Side-chain substitutions at the interface between a nanobody and an EF-hand protein

The starting design is a 124-residue nanobody that rests its CDR2 and CDR3 loops, along with part of its framework, against an EF-hand domain-containing protein from Physalacriaceae. All structures and effects on binding described here are computational predictions, not measurements.

Target sequence: MPARLLDEEGDITPEFEAALRVMFAKYASPSSNTLSRAQIQQYFLDTNGVPSPDSEIDEIMEFMDIDEDTGNLTFGGFMQIYQLQTENDEAETWKDLEKHGYNRDLQQN

Starting design: QVQLVESGGGSVQAGGSLRLSCAASGSLSDFAGLAWFRQAPGKGREGVAVIFSRTLYSDAVKGRFTISQDNAKNTLYLQMNSLKPEDTAMYYCAAKKGSKDSFGRSYLFNFEYWGQGTQVTVSS

Predicted complex (target, then binder):
Amino acid sequence: MPARLLDEEGDITPEFEAALRVMFAKYASPSSNTLSRAQIQQYFLDTNGVPSPDSEIDEIMEFMDIDEDTGNLTFGGFMQIYQLQTENDEAETWKDLEKHGYNRDLQQN
Amino acid sequence: QVQLVESGGGSVQAGGSLRLSCAASGSLSDFAGLAWFRQAPGKGREGVAVIFSRTLYSDAVKGRFTISQDNAKNTLYLQMNSLKPEDTAMYYCAAKKGSKDSFGRSYLFNFEYWGQGTQVTVSS
């Protein structure tokens, strides 16, 4: 069976969180541990093969958890994106994970 | 082709309640996502509440505001309780029809339709 991404309450599982942290860390600024708008766009480009519309990124940054000092997306905000996406369409999340090298057991091969 | 019109804004003292309405010209059941955003003078726009597969609220309004929809009336609502002066803003409703674009890509947001807004003013 594939690894669980969300628990019974709809919260991200520890295994999924660990994978997301690795994916986030590839793009985040080391000093702030946050994603700038440009870093978010690079993440989407690499993950989806095309950039996201500016309005999508604007609205993500208007809704998700943002670091007050930088205005950048926190890891908590990154997890909020994936919680919503996974509840809406788990298959899209598995495509993202596979693009970043994760198998169905959430291990990198 | 979809028009969204907000109403129900106004002035209220802190601690009060208001219910905003957003009437849609099309069927609300056809939308993949429905939301309220707000913008105070001199500030950036911020998200308030959204309905997708789950309902999400900003931290600023959790426990005080409730988003809901009435598909029979084609109306989206925002019930605002325990209002604070910080809630003073122009409130906009927004909708997106599909979860995927014409190339089959999914977006969480990228709202396509926006109302003109309704003003909420909360005095201390």
């Amino acid at each position: 069976m594939p690894a669980r991404l969300l628990d019974e309450e709809g919260d991200i599982t520890p295994e999924f969180e660990a994978a997301l942290r690795v994916m986030f860390a590839k793009y985040a600024s080391p000093s702030s541990n946050t994603l700038s708008r440009a870093q978010i766009q690079q993440y989407f480009l690499d993950t989806n093969g095309v950039p996201s519309p500016d309005s999508e990124i604007d609205e993500i940054m208007e809704f998700m958890d943002i670091d007050e000092d930088t205005g950048n997306l926190t890891f908590g905000g990154f997890m909020q994106i994936y919680q919503l996406q996974t509840e809406n369409d788990e298959a899209e999340t598995w495509k993202d994970l596979e693009k970043h090298g994760y198998n169905r057991d959430l291990q990198q091969n | 082709q979809v028009q969204l019109v907000e109403s129900g804004g106004g002035s209220v003292q802190a601690g009060g309640s208001l219910r905003l309405s957003c009437a849609a010209s099309g069927s609300l059941s056809d939308f993949a996502g429905l939301a309220w955003f707000r913008q105070a003078p001199g500030k950036g726009r911020e998200g308030v509440a959204v309905i997708f597969s789950r309902t999400l609220y900003s931290d600023a309004v959790k426990g005080r505001f409730t988003i809901s929809q009435d598909n029979a009336k084609n109306t989206l609502y925002l019930q605002m309780n325990s209002l604070k002066p910080e809630d003073t803003a122009m409130y906009y409703c927004a909708a997106k029809k599909g979860s995927k674009d014409s190339f089959g890509r999914s977006y969480l947001f990228n709202f396509e339709y926006w109302g003109q807004g309704t003003q909420v003013t909360v005095s201390s």

Numbering is sequential along each chain and follows no antibody scheme. In CDR3, binder Leu108 lies against target Ile81, Leu84 and Gln85, and binder Phe109 against target Glu59, Ile60, Phe63 and Met64. Both hydrogen-bond through their backbones to target Glu56. Around this hydrophobic centre, binder Arg45 forms a salt bridge with target Glu62, binder Arg54 with target Glu87, and binder Lys100 with target Asp89 and Glu92. This design is the first running best, and substitutions carry forward only when a step improves on the running best.

1. The S53F+F109W variant is predicted to bind far more weakly than the starting design. Binder Phe53 loses serine's hydrogen bond to the backbone of target Asn88. Binder Trp109 reaches target Leu84 but gives up target Ile60, Phe63 and the bond to Glu56, while framework contacts with target Glu62 disappear. Either side chain may be too bulky.

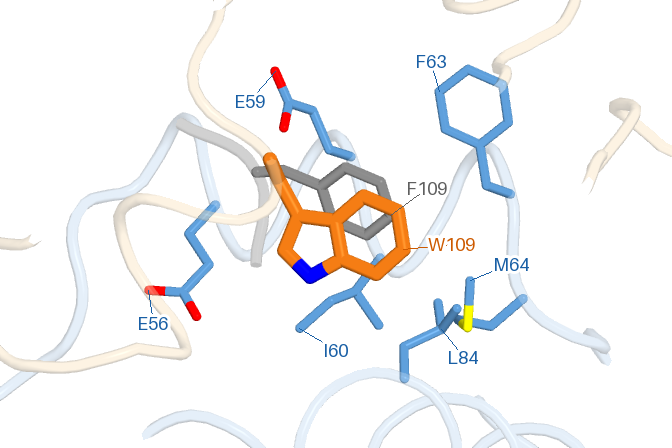
F109W with target Glu56, Ile60, Phe63 and Leu84, showing the old side chain in gray, the new in orange and target residues in blue. The close-ups each come from a single predicted structure, whose polar contacts are dashed; the text counts only contacts that most of the models share.

2. S58Y+L108I strongly disfavors binding in the prediction. Binder Ser58 only grazes target Phe63, whereas binder Leu108 sits against target Ile81, Leu84 and Gln85. The variant cannot be placed reliably, so a poor fit of β-branched isoleucine, or crowding by tyrosine, remains conjecture.

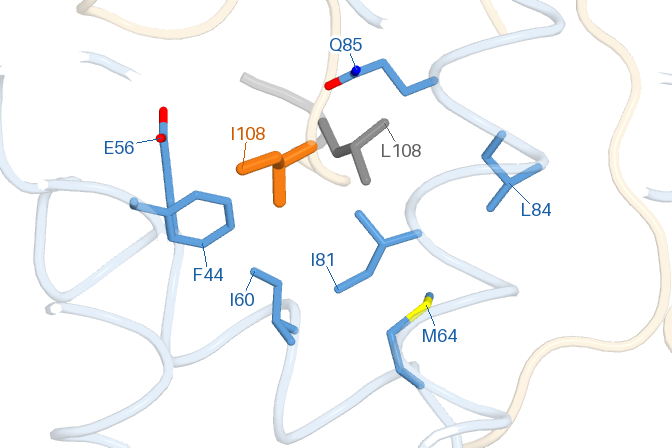
L108I with target Glu56, Ile81, Leu84 and Gln85.

3. Predicted binding strength for S99R+S106N is higher, and this variant becomes the running best. Binder position 99 loses a faint contact with target Asn88, and position 106 trades packing on target Glu92 for light contact with target Asn88, Asp89 and Glu92. Binder Ser53 gains a hydrogen bond to target Glu87, but binder Arg45 loses its salt bridge. These contacts do not readily explain the improvement.

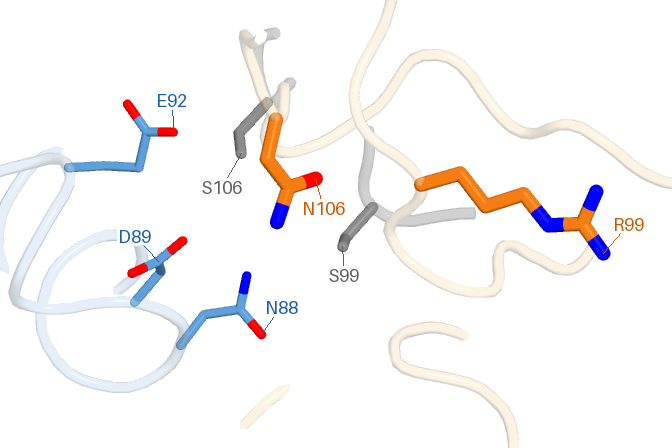
S99R+S106N with target Asn88, Asp89 and Glu92.

4. N106H+F109M brings a large loss of predicted affinity. Binder His106 settles against target Gln85 and Glu92, but binder Met109 lacks phenylalanine's contacts with target Ile60 and Met64 and its backbone bond to target Glu56. Binder Arg105 also loses polar links to target Asn48, Gln85 and Glu92. Flexible methionine may cover the hydrophobic patch less well than a ring.

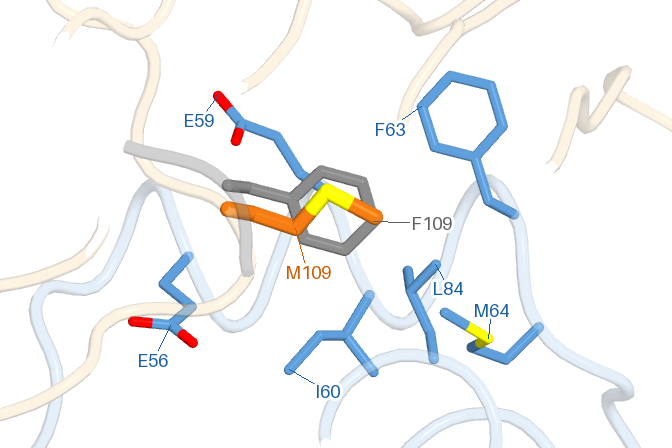
F109M with target Glu56, Ile60, Phe63 and Met64.

5. Incorporating S53D+F103Y is expected to reduce affinity. Binder Asp53 loses serine's hydrogen bond to target Glu87, plausibly because the carboxylates repel, and binder Tyr103 does not keep phenylalanine's contact with target Val50. Binder Arg54 also lets go of target Gly10, Gln83 and Leu84, although framework contacts with target Glu62 form.

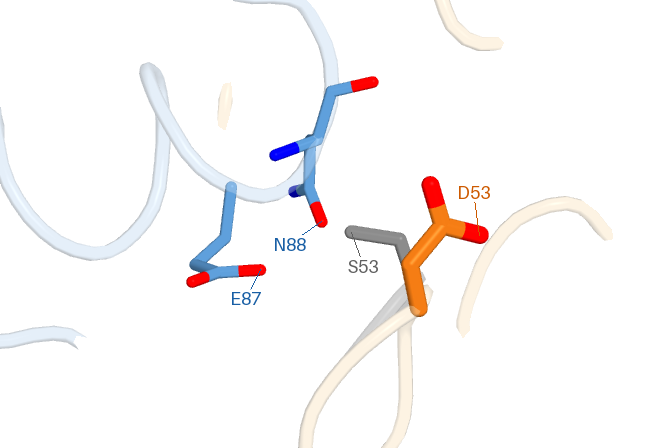
S53D with target Glu87 and Asn88, the earlier binder superimposed on the new pose.

6. R99P+D101E is modelled as a probably worse binder. Binder Pro99 meets target Asn88 where arginine has no lasting partner, and position 101 has none before or after. Between them, binder Lys100 loses its salt bridge to target Glu92, and binder Phe103 leaves target Val50, suggesting an altered loop shape.

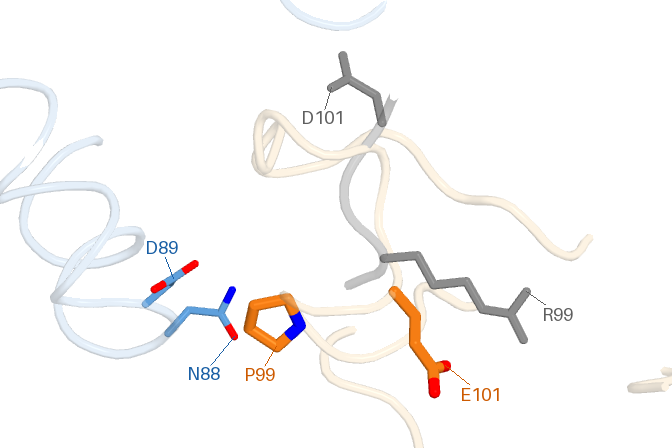
R99P+D101E with target Asn88 and Asp89, the earlier binder superimposed on the new pose.

7. The R54Y+N106I variant is computed to be a much weaker binder, with no dependable pose. In the running best, binder Arg54 bonds to the backbone of target Gly10, lies along target Gln83 and Leu84, and pairs with target Glu87. Tyrosine cannot supply that charge, though replacing the lightly engaged binder Asn106 may also matter.

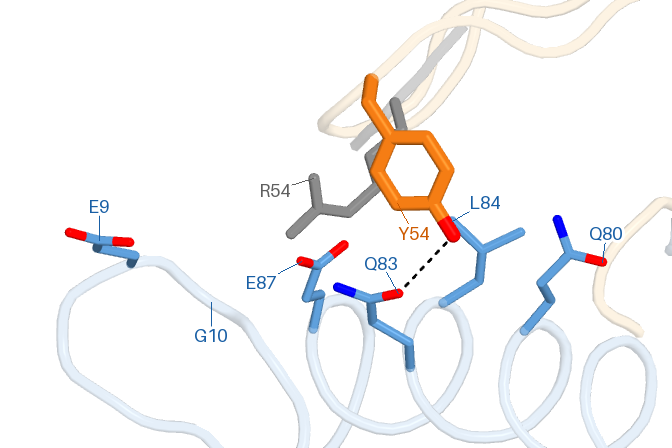
R54Y with target Gly10, Gln83, Leu84 and Glu87.

8. S53I+F109N is predicted to disfavor binding heavily, and the variant's position on the target is uncertain. Isoleucine lacks the hydroxyl that binder Ser53 offers target Glu87, while small, polar asparagine seems a poor partner for target Ile60, Phe63 and Met64.

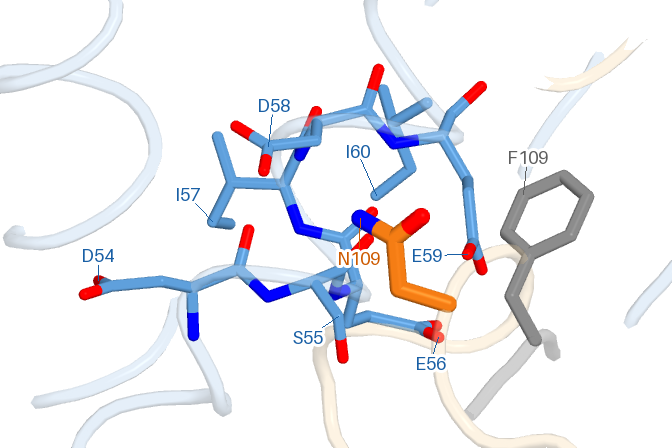
F109N with target Glu56, Glu59 and Ile60, the variant superimposed on the earlier design's pose.

9. Modelled binding strength for S58T+F109D is far lower than for the running best, and no reliable complex emerges. Binder Ser58 only brushes target Glu62 and Phe63. The likelier cause is therefore binder Asp109, which would replace a hydrophobic ring with a negative charge near target Glu56 and Glu59.

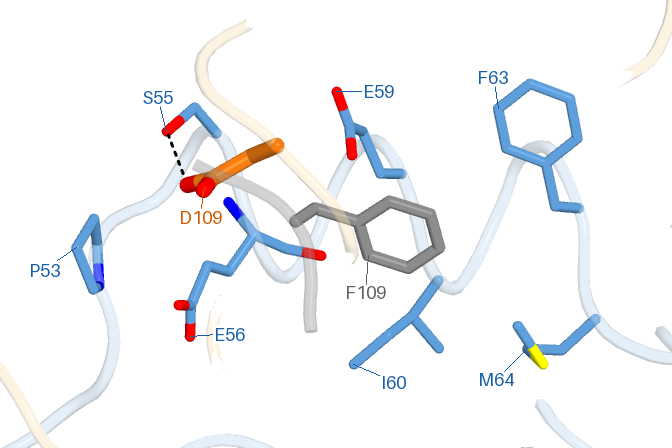
F109D with target Glu56, Glu59, Ile60 and Phe63.

10. L56V+L108R causes a steep fall in predicted affinity and leaves the pose unresolved. Valine shortens the binder side chain that reaches target Phe63, and arginine puts a charge where binder Leu108 meets target Ile81 and Leu84. Even on an acidic target, that nonpolar spot probably accommodates arginine poorly.

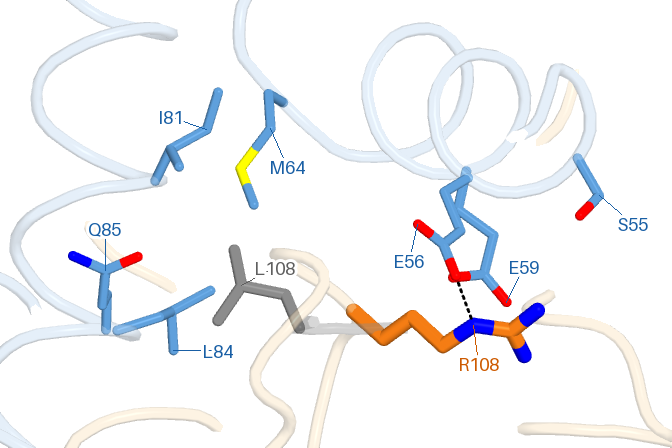
L108R with target Glu56, Ile81, Leu84 and Gln85.

11. Incorporating F103Y+N106F is expected to leave affinity about the same, so the running best stands. Binder Phe106 rests on target Gln85, Asp89 and Glu92, engaging more fully than asparagine. However, binder position 103 loses target Val50 and binder Arg105 loses target Asn48, so gains and losses may cancel.

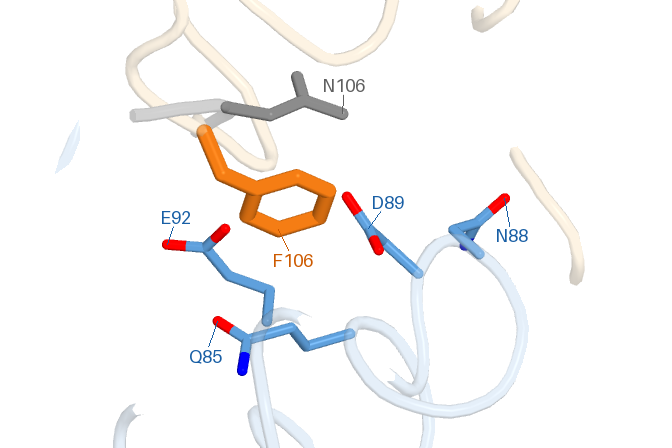
N106F with target Gln85, Asn88, Asp89 and Glu92.

12. F109M+F111I is computed to be probably a far worse binder, and its contacts cannot be assigned with confidence. Binder Phe111 only skims target Glu59, so suspicion again falls on removing the Phe109 ring, although a role for Phe111 in supporting the loop is possible.

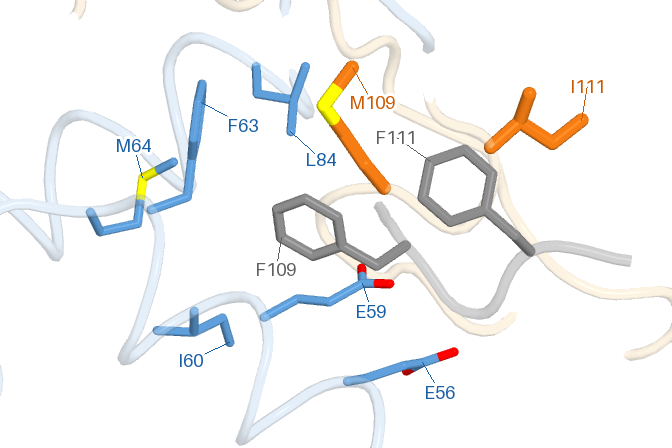
F109M+F111I with target Glu59, Ile60, Phe63 and Met64.

13. The N110E+E112D variant is predicted to bind more strongly and becomes the running best. Binder Glu110 loses asparagine's backbone bond to target Glu56, and position 112 remains without a stable partner. Elsewhere, binder Arg54 gains a salt bridge to target Asp11, binder Ser58 a hydrogen bond to target Glu62, and binder Arg99 contact with target Asp89, while binder Lys100 no longer pairs with target Glu92. Any benefit of the acidic side chains thus appears indirect.

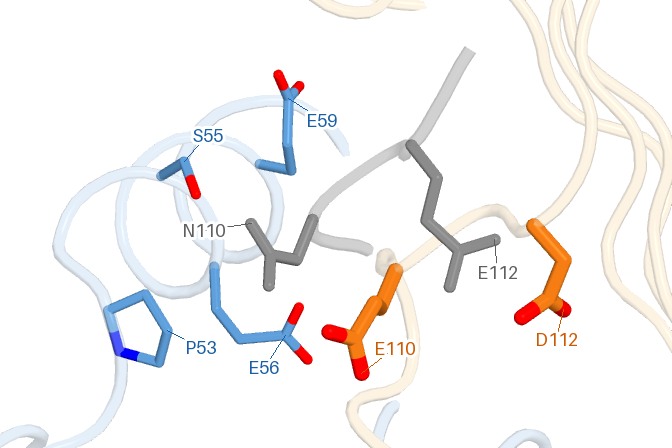
N110E+E112D with target Pro53, Ser55, Glu56 and Glu59.

14. S58A+R99T disfavors modelled binding. Binder Ala58 still touches target Glu62 but cannot make serine's hydrogen bond, and binder Thr99 loses arginine's contact with target Asp89. Binder Lys100 gains a salt bridge there, but binder Asn106 loses its bonds to target Asp89 and Glu92. The thinner polar network may explain the decline.

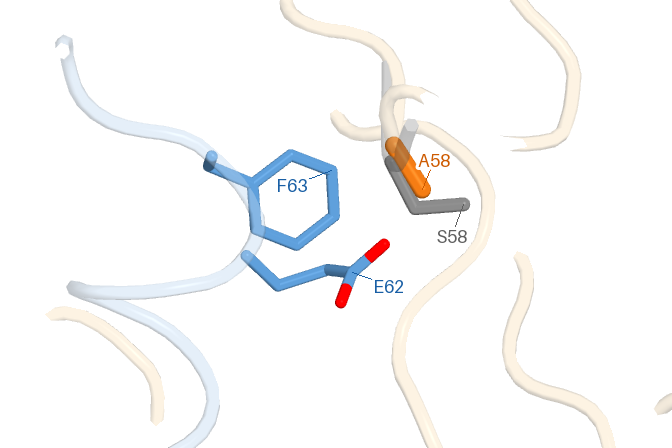
S58A with target Glu62 and Phe63.

15. Predicted binding strength for D59R+G98P is higher, making it the running best. Where binder Asp59 scarcely reaches target Glu62, Arg59 hydrogen-bonds to the backbones of target Met61 and Met64, bonds through its own backbone to target Glu62, and lies against target Ile66. A long, positive side chain plausibly suits this acidic helix end. Binder Pro98, like glycine, makes no steady contact but may stiffen CDR3, so the credit cannot be divided.

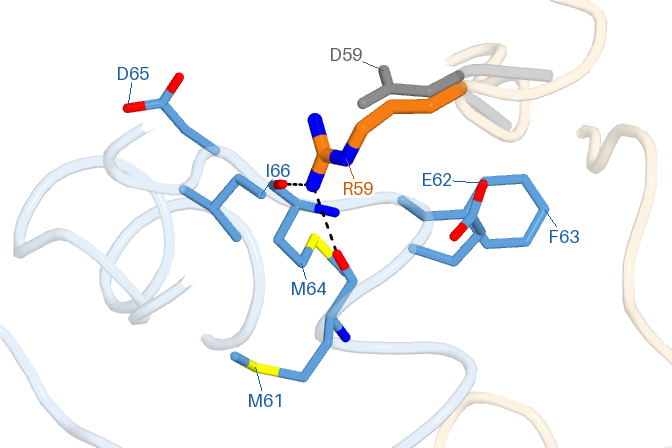
D59R with target Met61, Glu62, Met64, Asp65 and Ile66.

16. N106V+F109A gives a large loss of predicted affinity, and the pose shifts. Binder Val106 forfeits asparagine's bonds to target Asp89 and Glu92 and merely grazes target Gln85. Binder Ala109 retains none of phenylalanine's contacts, probably because a methyl group cannot span the hydrophobic patch. Binder Phe52 and Leu56 also part from target Leu84 and Met64, respectively.

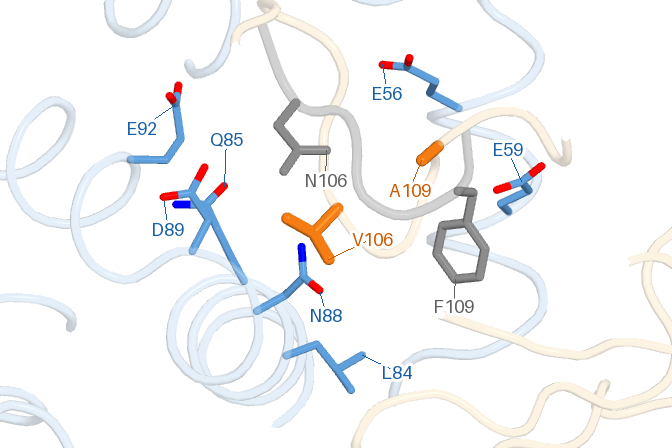
N106V+F109A with target Glu56, Glu59, Gln85, Asp89 and Glu92.

The best design overall comes from step 15 and carries D59R+G98P+S99R+S106N+N110E+E112D. It is predicted to bind far better than the starting design, with a confidently modelled interface.

Final design: QVQLVESGGGSVQAGGSLRLSCAASGSLSDFAGLAWFRQAPGKGREGVAVIFSRTLYSRAVKGRFTISQDNAKNTLYLQMNSLKPEDTAMYYCAAKKPRKDSFGRNYLFEFDYWGQGTQVTVSS

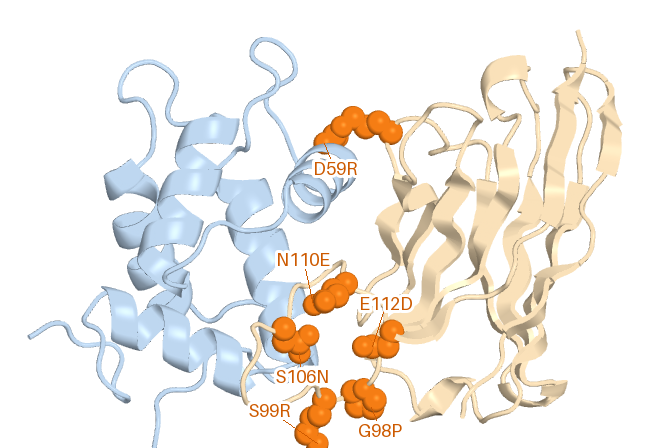
The final complex, with the target in pale blue, the binder in pale orange and side chains that differ from the start as orange spheres.

Against this target, the predictions favor a closely fitted hydrophobic centre: binder Phe109 on target Ile60, Phe63 and Met64, and binder Leu108 on target Leu84, both with backbone bonds to target Glu56. Binder Val50, Phe52 and Leu56 extend this surface, and binder Tyr107 covers target Pro53.

Around the centre, they favor positive or hydrogen-bonding side chains: binder Arg54 at target Gly10 and Asp11, binder Arg59 along target Met61 to Ile66, and binder Arg105 at target Glu92 and Asp96. Small, polar serines appear to suit binder positions 53 and 58. Binder Asn106 bonds to target Asp89 and Glu92, though phenylalanine seems tolerated there. Binder Pro98, Arg99, Glu110 and Asp112 accompany improvements and may act through loop shape.

The predictions argue against replacing binder Phe109 or Leu108, removing the charge of binder Arg54, or placing an acid at binder position 53 beside target Glu87. Because every step pairs two substitutions, each preference for a single position remains an inference.